Nanobody variants against MCM7

The target was the MCM7 factor from Neognathae, possibly a single domain of it.

Target sequence: ITDTHTGEALRLLEASRDSLKGDPEPSNRCPRPSEAIFGLLRELGGRGRQLPLPHALQVLGARGFTPGQVRAALAEYQALDVLQVNHNHITFI

Starting nanobody, numbered sequentially along the chain: QVQLVESGGGLVQAGGSLRLSCAASGYGIILYAIGWFRQAPGKEREGVAAMDLLTDTLLYADSVKGRFTISRDKGKNTVYLQMDSLKPEDTATYYCAATRDFDGFHNFDHWGQGTQVTVSS

Predicted structure:
Amino acid sequence: ITDTHTGEALRLLEASRDSLKGDPEPSNRCPRPSEAIFGLLRELGGRGRQLPLPHALQVLGARGFTPGQVRAALAEYQALDVLQVNHNHITFI
Amino acid sequence: QVQLVESGGGLVQAGGSLRLSCAASGYGIILYAIGWFRQAPGKEREGVAAMDLLTDTLLYADSVKGRFTISRDKGKNTVYLQMDSLKPEDTATYYCAATRDFDGFHNFDHWGQGTQVTVSS
């Protein structure tokens, strides 16, 4: 008995597995955690210049980034003068 | 450059309290953890308490849990060590230190000058 619902779930699982398995160029195709974090920060900030730090930390934590990963990303991009961080917000430069 | 300035040391009787302050500043200081370390004469320096300024994650040495509290002013980078129920064994020079790589009491590489705490019997 092939249920369309069941078949769709299996197909999604297989696609997900293939996606994870098909990482043939780790250095080029998988963004580093810092790049993924910065991308999400830009999305959250939109066209604004500032993003509340507590909000950013909440969203990044919900996406599974560790505090260490977040610190490293913020430190990297602040050193590049792309953003500045204080206790209250992230300011994009 | 990270700058750390301690204050609040002194002489106190056993059972008393002291509050140490560390004024931390520098470009990107919010991305550091700030810790308190102490060193008694003839002993190795040891970690006491630390706080990640970005996430407010706290760490305490077992010897001070329940007696010492690390905290900071909201929106500032001044870190406090409230020391209650002090014992003569707490006598030491207390140092404020900072690290960008917060992993236990390891990797602290910026240090203040230290402040003396003396607990008399």

Every structure and outcome described here came from computation, and no affinity was measured.

The first mutant carried p.Phe102Trp in the binder's CDR3, where the phenylalanine had no stable contact with the target. It ranked about level with the starting design, which remained the parent sequence. The tryptophan only grazed the target's Arg71, so the larger ring apparently added little useful surface.

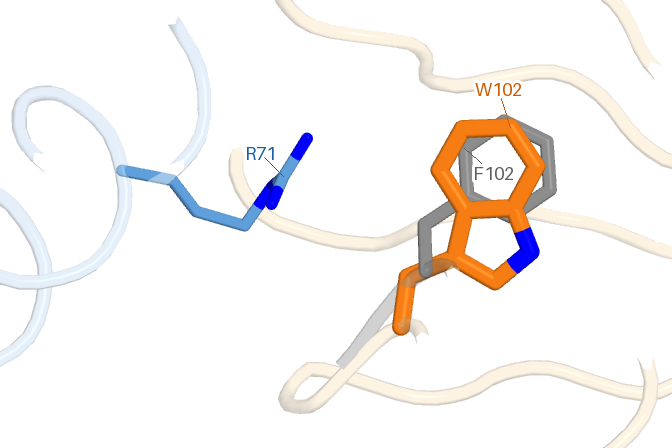
The binder's p.Phe102Trp swap beside target Arg71, with the old side chain in gray, the new one in orange and the target in blue. Only one of the repeated predictions is pictured each time, with dashes for its possible hydrogen bonds; the text goes by what most predictions agree on, which may be fewer bonds.

The swap p.Phe102Ile replaced the same phenylalanine with a branched aliphatic residue. This mutant ranked lower and was set aside. It could not be placed on the target with confidence. Since both aromatic residues had been tolerated, a ring here may have supported the shape of the loop, although the contacts offered no explanation.

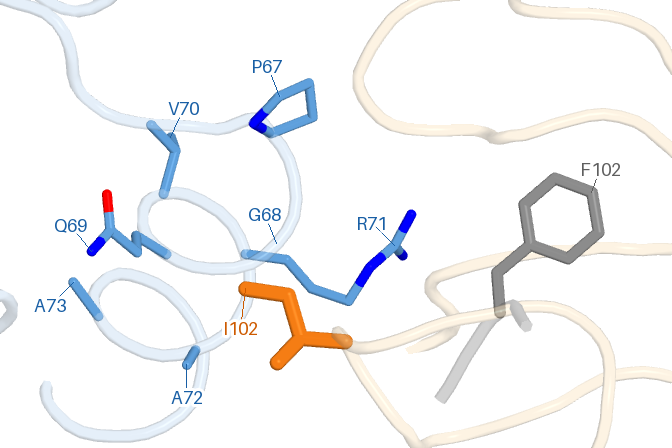
The p.Phe102Ile swap, laid onto the parent's pose, near target residues Pro67 to Ala73.

In CDR1, p.Gly28Gln added a side chain where the glycine had only brushed the target's Gln78. The mutant came out ahead in the prediction and became the parent sequence. Gln28 lay against the target's helical Ala75 and formed a hydrogen bond to its backbone. Alanine's small side chain leaves the nearby main chain accessible, which probably suited a long residue with an amide tip. The gain came even though the binder's Tyr27 lost its packing against target Gln78, and its Ile30 lost contact with target Asn86.

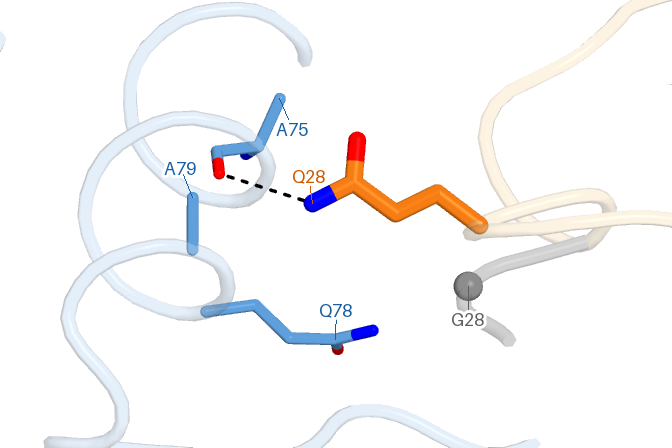
The p.Gly28Gln swap with target Ala75, Gln78 and Ala79.

The swap p.Leu54Glu put an acid into CDR2, in place of a leucine that rested against the target's Leu53, Arg71 and Leu74. Predicted affinity fell sharply, and the leucine stayed. No reliable binding mode emerged. Despite the positive charge of Arg71, this patch was largely hydrophobic, and burying a carboxylate beside two leucines was probably too costly.

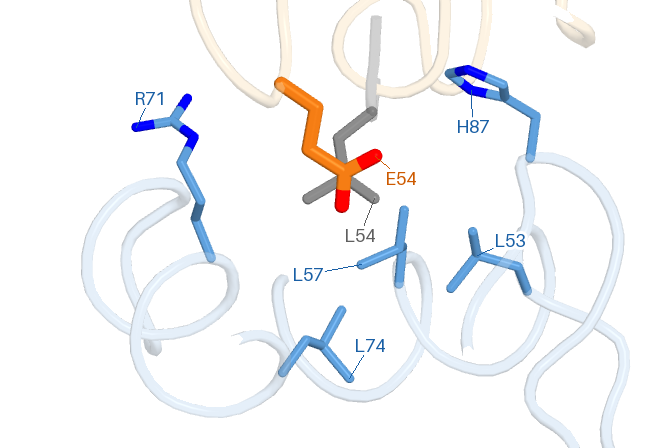
The p.Leu54Glu swap with target Leu53, Leu57, Arg71, Leu74 and His87.

With p.Gln28Leu, a nonpolar residue replaced the glutamine that touched target Ala75 and bonded to its backbone. The mutant was far inferior by the score and was dropped. Its position on the target was uncertain. Leucine cannot make that side-chain hydrogen bond, but neither could the original glycine, so its branched bulk may also have fitted poorly against the helix.

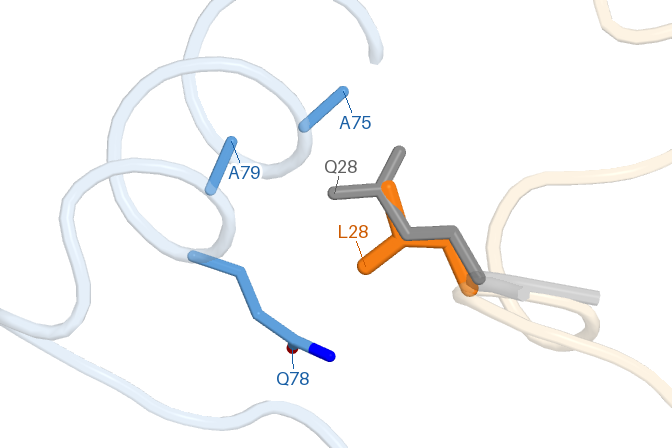
The p.Gln28Leu swap with target Ala75, Gln78 and Ala79.

The swap p.Phe102Trp was then made in the parent containing Gln28, where the binder's Phe102 still had no lasting target contact. It ranked far lower, and phenylalanine was retained. The prediction no longer settled on a trustworthy complex. The contacts did not show why, but a swap that was neutral in one background had clearly not stayed neutral in another.

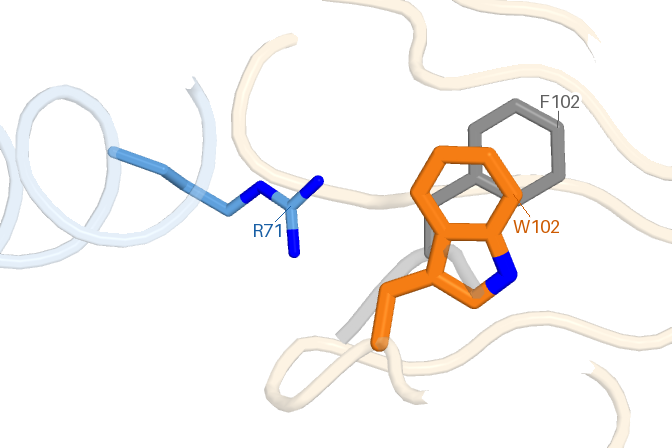
The p.Phe102Trp swap in the Gln28 background, with target Arg71.

In CDR2, p.Thr55Ile changed a threonine that had touched target Pro67 in the starting design but had no regular partner in the current parent. This was predicted to destabilize the complex severely and was not kept. The mutant had no dependable docking position. Isoleucine keeps threonine's branching while adding bulk and removing the hydroxyl, and either change might have disturbed the loop.

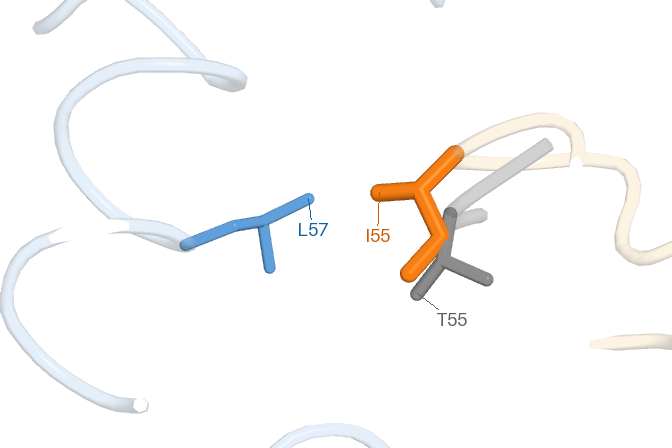
The p.Thr55Ile swap, laid onto the parent's pose, near target Leu57.

Back in CDR1, p.Ile30Ser shortened a residue that lay against the target's Val85 and His87. The ranking was essentially unchanged, and the parent sequence stayed as it was. Ser30 formed a hydrogen bond to the backbone of Val85, which lies in a target strand. That bond plausibly made up for the lost hydrophobic packing, suggesting that this position could engage the target in either way.

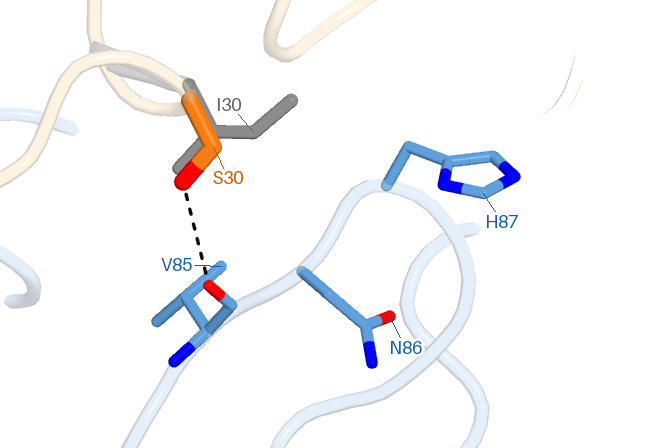
The p.Ile30Ser swap with target Val85, Asn86 and His87.

The swap p.Thr55Arg placed a long, positive side chain at the binder's position 55, where threonine had no consistent target contact. It came out behind in the prediction and was discarded. The arginine did reach the target's Pro67, but that contact brought no net benefit. As both isoleucine and arginine fared worse, the loop seemed to prefer a small polar residue here.

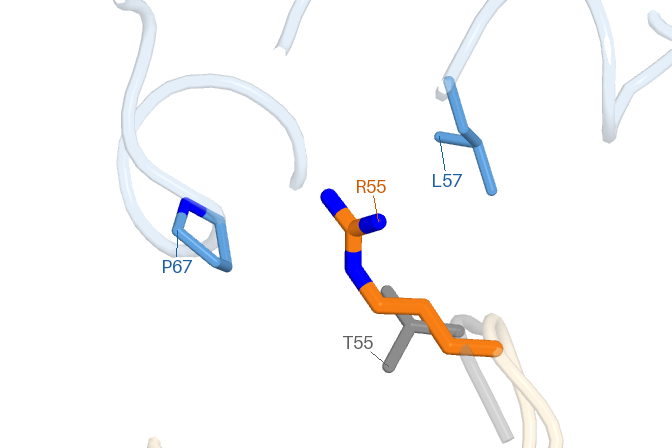
The p.Thr55Arg swap with target Leu57 and Pro67.

With p.Asp52Glu, the CDR2 aspartate that formed a salt bridge to the target's Arg71 was lengthened by one methylene. Predicted affinity dropped steeply, so aspartate remained. The mutant could not be docked convincingly. Because the charge was unchanged, geometry was the likely cause: the shorter side chain probably held its carboxylate at the right distance from the arginine.

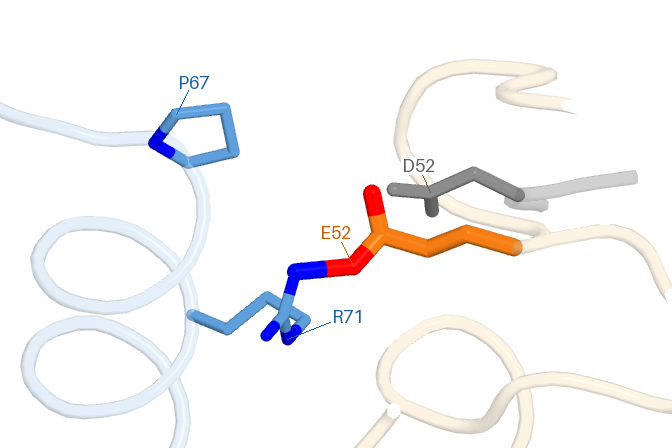
The p.Asp52Glu swap with target Pro67 and Arg71.

The swap p.Leu54Met exchanged the CDR2 leucine lying against target Leu53, Arg71 and Leu74 for an unbranched hydrophobic residue. This mutant ranked far higher and became the parent sequence. Met54 still touched Arg71, but its other partners were now the target's Leu57, Pro67 and Val70. The binder's Ile30 also regained contact with target Asn86. Methionine's flexibility probably let it settle more closely among these helical residues while keeping the nonpolar character that glutamate had lacked.

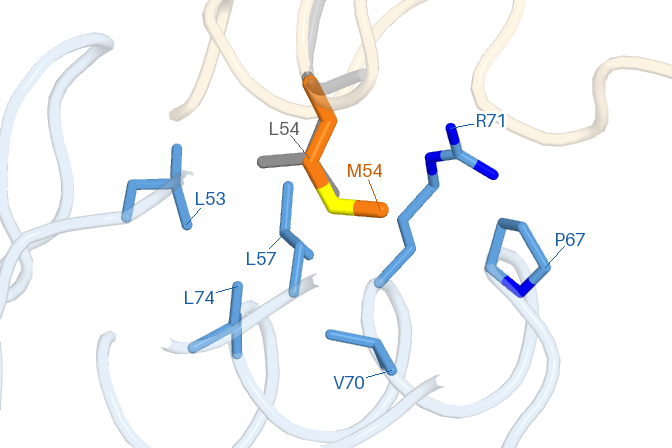
The p.Leu54Met swap with target Leu53, Leu57, Pro67, Val70, Arg71 and Leu74.

In CDR1, p.Leu31Gln replaced a leucine that nestled against the target's Leu74, Ala75 and Val85 and made a backbone hydrogen bond to target Arg71. The mutant fell far behind in the prediction and was not carried forward. No credible arrangement of the complex was found. Glutamine could in principle have kept the backbone bond, so the likelier problem was a polar amide among three nonpolar side chains.

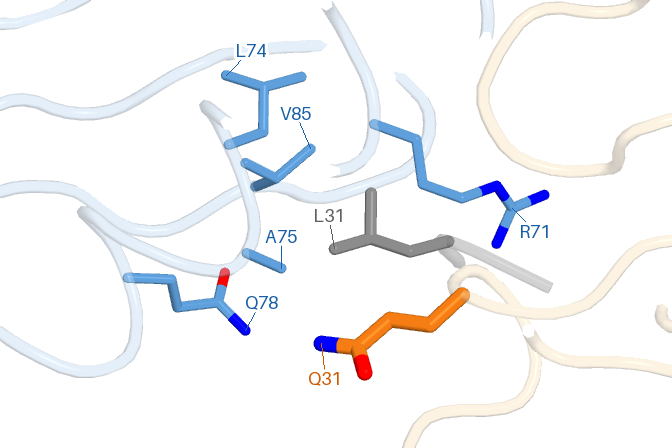
The p.Leu31Gln swap with target Arg71, Leu74, Ala75, Gln78 and Val85.

The mutant p.Tyr27Met + p.Ile30Leu + p.Leu31Ile changed three CDR1 residues together. Tyr27 had skimmed the target's Gln78 and Ala79, Ile30 had covered target Val85, Asn86 and His87, and Leu31 had held the contacts just described. The combination was far inferior by the score, and the parent sequence stood. Its binding mode was unresolved. All three replacements were hydrophobic, which suggested that shape mattered as well, but no single swap could be blamed.

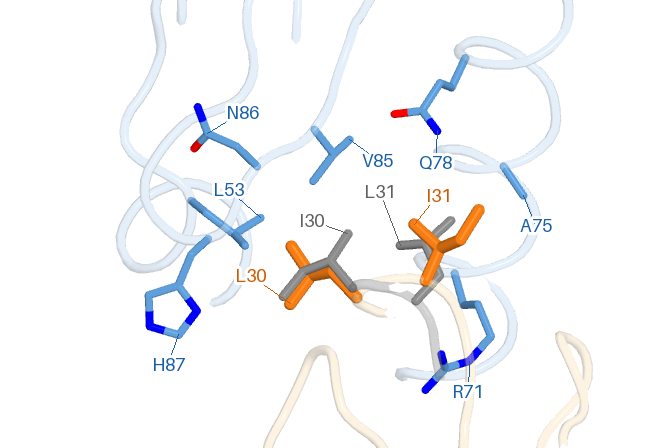
The p.Ile30Leu and p.Leu31Ile swaps with target Leu53, Arg71, Ala75, Gln78 and Val85 to His87.

The combination p.Ile30Ser + p.Phe102Trp + p.Phe108Tyr altered the isoleucine on target Val85, Asn86 and His87, along with two CDR3 phenylalanines that had no persistent target contact. It ranked lower and was not adopted. Ser30 touched Val85 and Asn86 and bonded to the backbone of His87, while neither new aromatic residue engaged the target. The binder's Gln28 lost both its hydrogen bond and its packing at target Ala75, which may have explained the decline. Trp102 was a suspect, given its earlier result alongside Gln28, but this mutant did not isolate it.

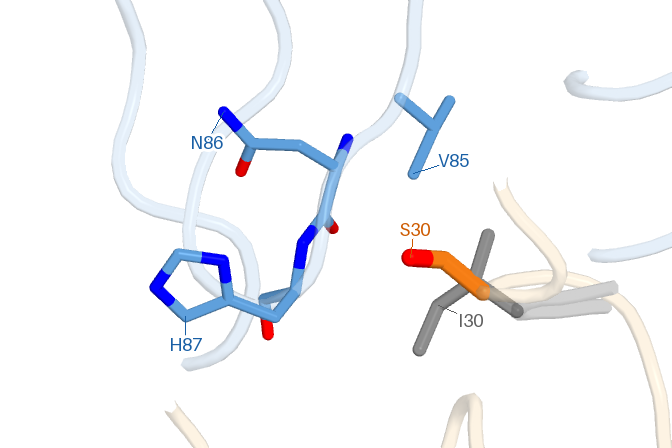
The p.Ile30Ser swap from this combination, with target Val85, Asn86 and His87.

The swap p.Leu58Thr changed a CDR2 leucine that made no sustained contact with the target. Predicted affinity held about steady, and the parent sequence was kept. Thr58 did not engage the target either. Elsewhere, the binder's Lys76 gained a backbone hydrogen bond to target His87, and the binder's Asn77 also bonded to that histidine, but these additions did not improve the ranking.

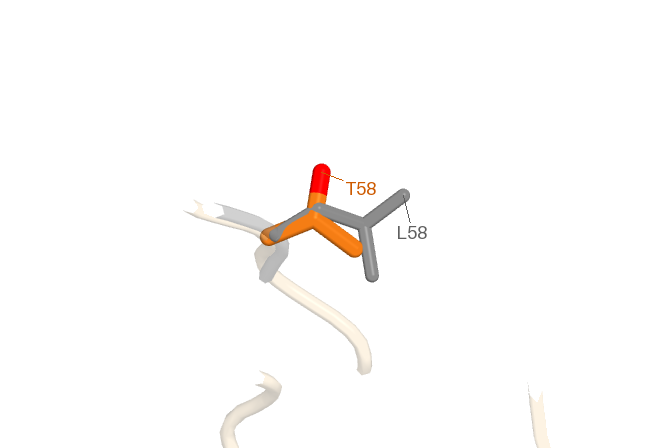
The p.Leu58Thr swap, with no target residue close enough to be drawn.

The mutant p.Ile30Ser + p.Asp56Gly + p.Arg100Asp changed one residue in each CDR. Ile30 had lain against target Val85, Asn86 and His87, Asp56 had no stable partner, and Arg100 had lightly touched target Arg71 and Ala75. The combination was predicted to stabilize the complex and became the parent sequence. Ser30 bonded to the backbone of Val85 and touched Asn86, Gly56 had no lasting contact, and Asp100 just reached Arg71. The binder's Met54 lost contact with target Leu57, as did its Thr55 with target Pro67. Replacing a positive charge near Arg71 with a negative one may have eased repulsion, and glycine may have relaxed CDR2. Neither was tested alone, and Ser30 had been neutral in an earlier parent, so the credit belonged to the combination.

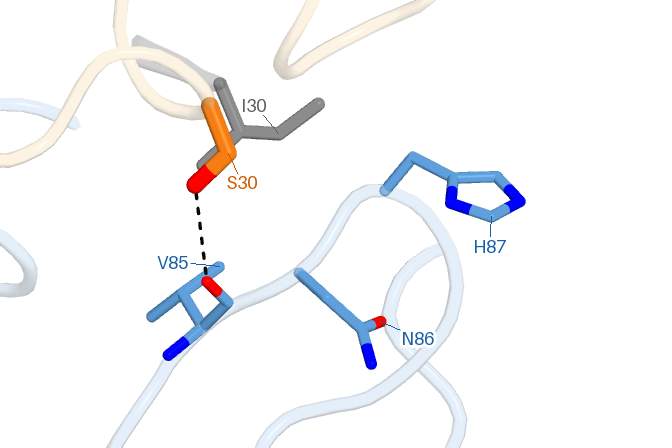
The p.Ile30Ser swap from this combination, with target Val85, Asn86 and His87.

That mutant was the best design overall. It carried p.Gly28Gln + p.Ile30Ser + p.Leu54Met + p.Asp56Gly + p.Arg100Asp and ranked far higher than the starting nanobody. Its interface was predicted with confidence and included a contact between the binder's framework Arg72 and target His87.

Final sequence: QVQLVESGGGLVQAGGSLRLSCAASGYQISLYAIGWFRQAPGKEREGVAAMDLMTGTLLYADSVKGRFTISRDKGKNTVYLQMDSLKPEDTATYYCAATDDFDGFHNFDHWGQGTQVTVSS

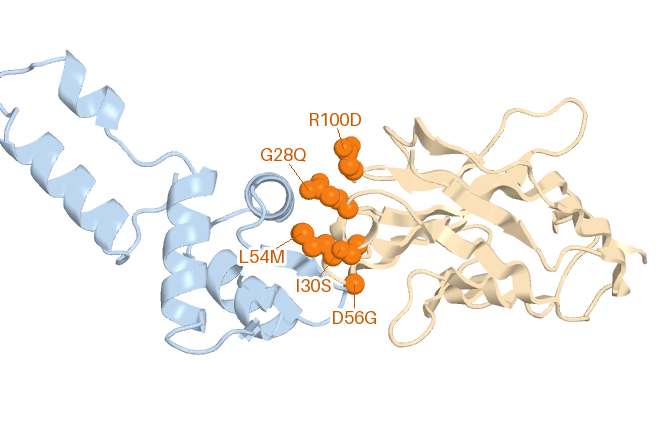
The whole final complex, with the target in pale blue, the binder in pale orange and the side chains that differ from the start as orange spheres.

The predictions favored a binder that used CDR1 and CDR2 to grip the target's helical surface from Pro67 to Ala75 and the neighboring strand at Val85 and Asn86. Target Arg71 was central, taking a salt bridge from the short acid Asp52 and a backbone hydrogen bond from Leu31. Hydrophobic side chains were preferred on either side of it: leucine at binder position 31 against target Leu74, Ala75 and Val85, and flexible methionine at 54 against target Pro67 and Val70. Glutamine at 28 suited the backbone of target Ala75, while position 30 accepted either isoleucine for packing or serine for a backbone bond.

The predictions disfavored glutamine at binder position 31, an acid at 54, a longer acid at 52, leucine at 28 and the larger residues tried at 55. Although CDR3 made little contact, Phe102 was safest left alone, and a swap tolerated in one parent needed checking again in the next.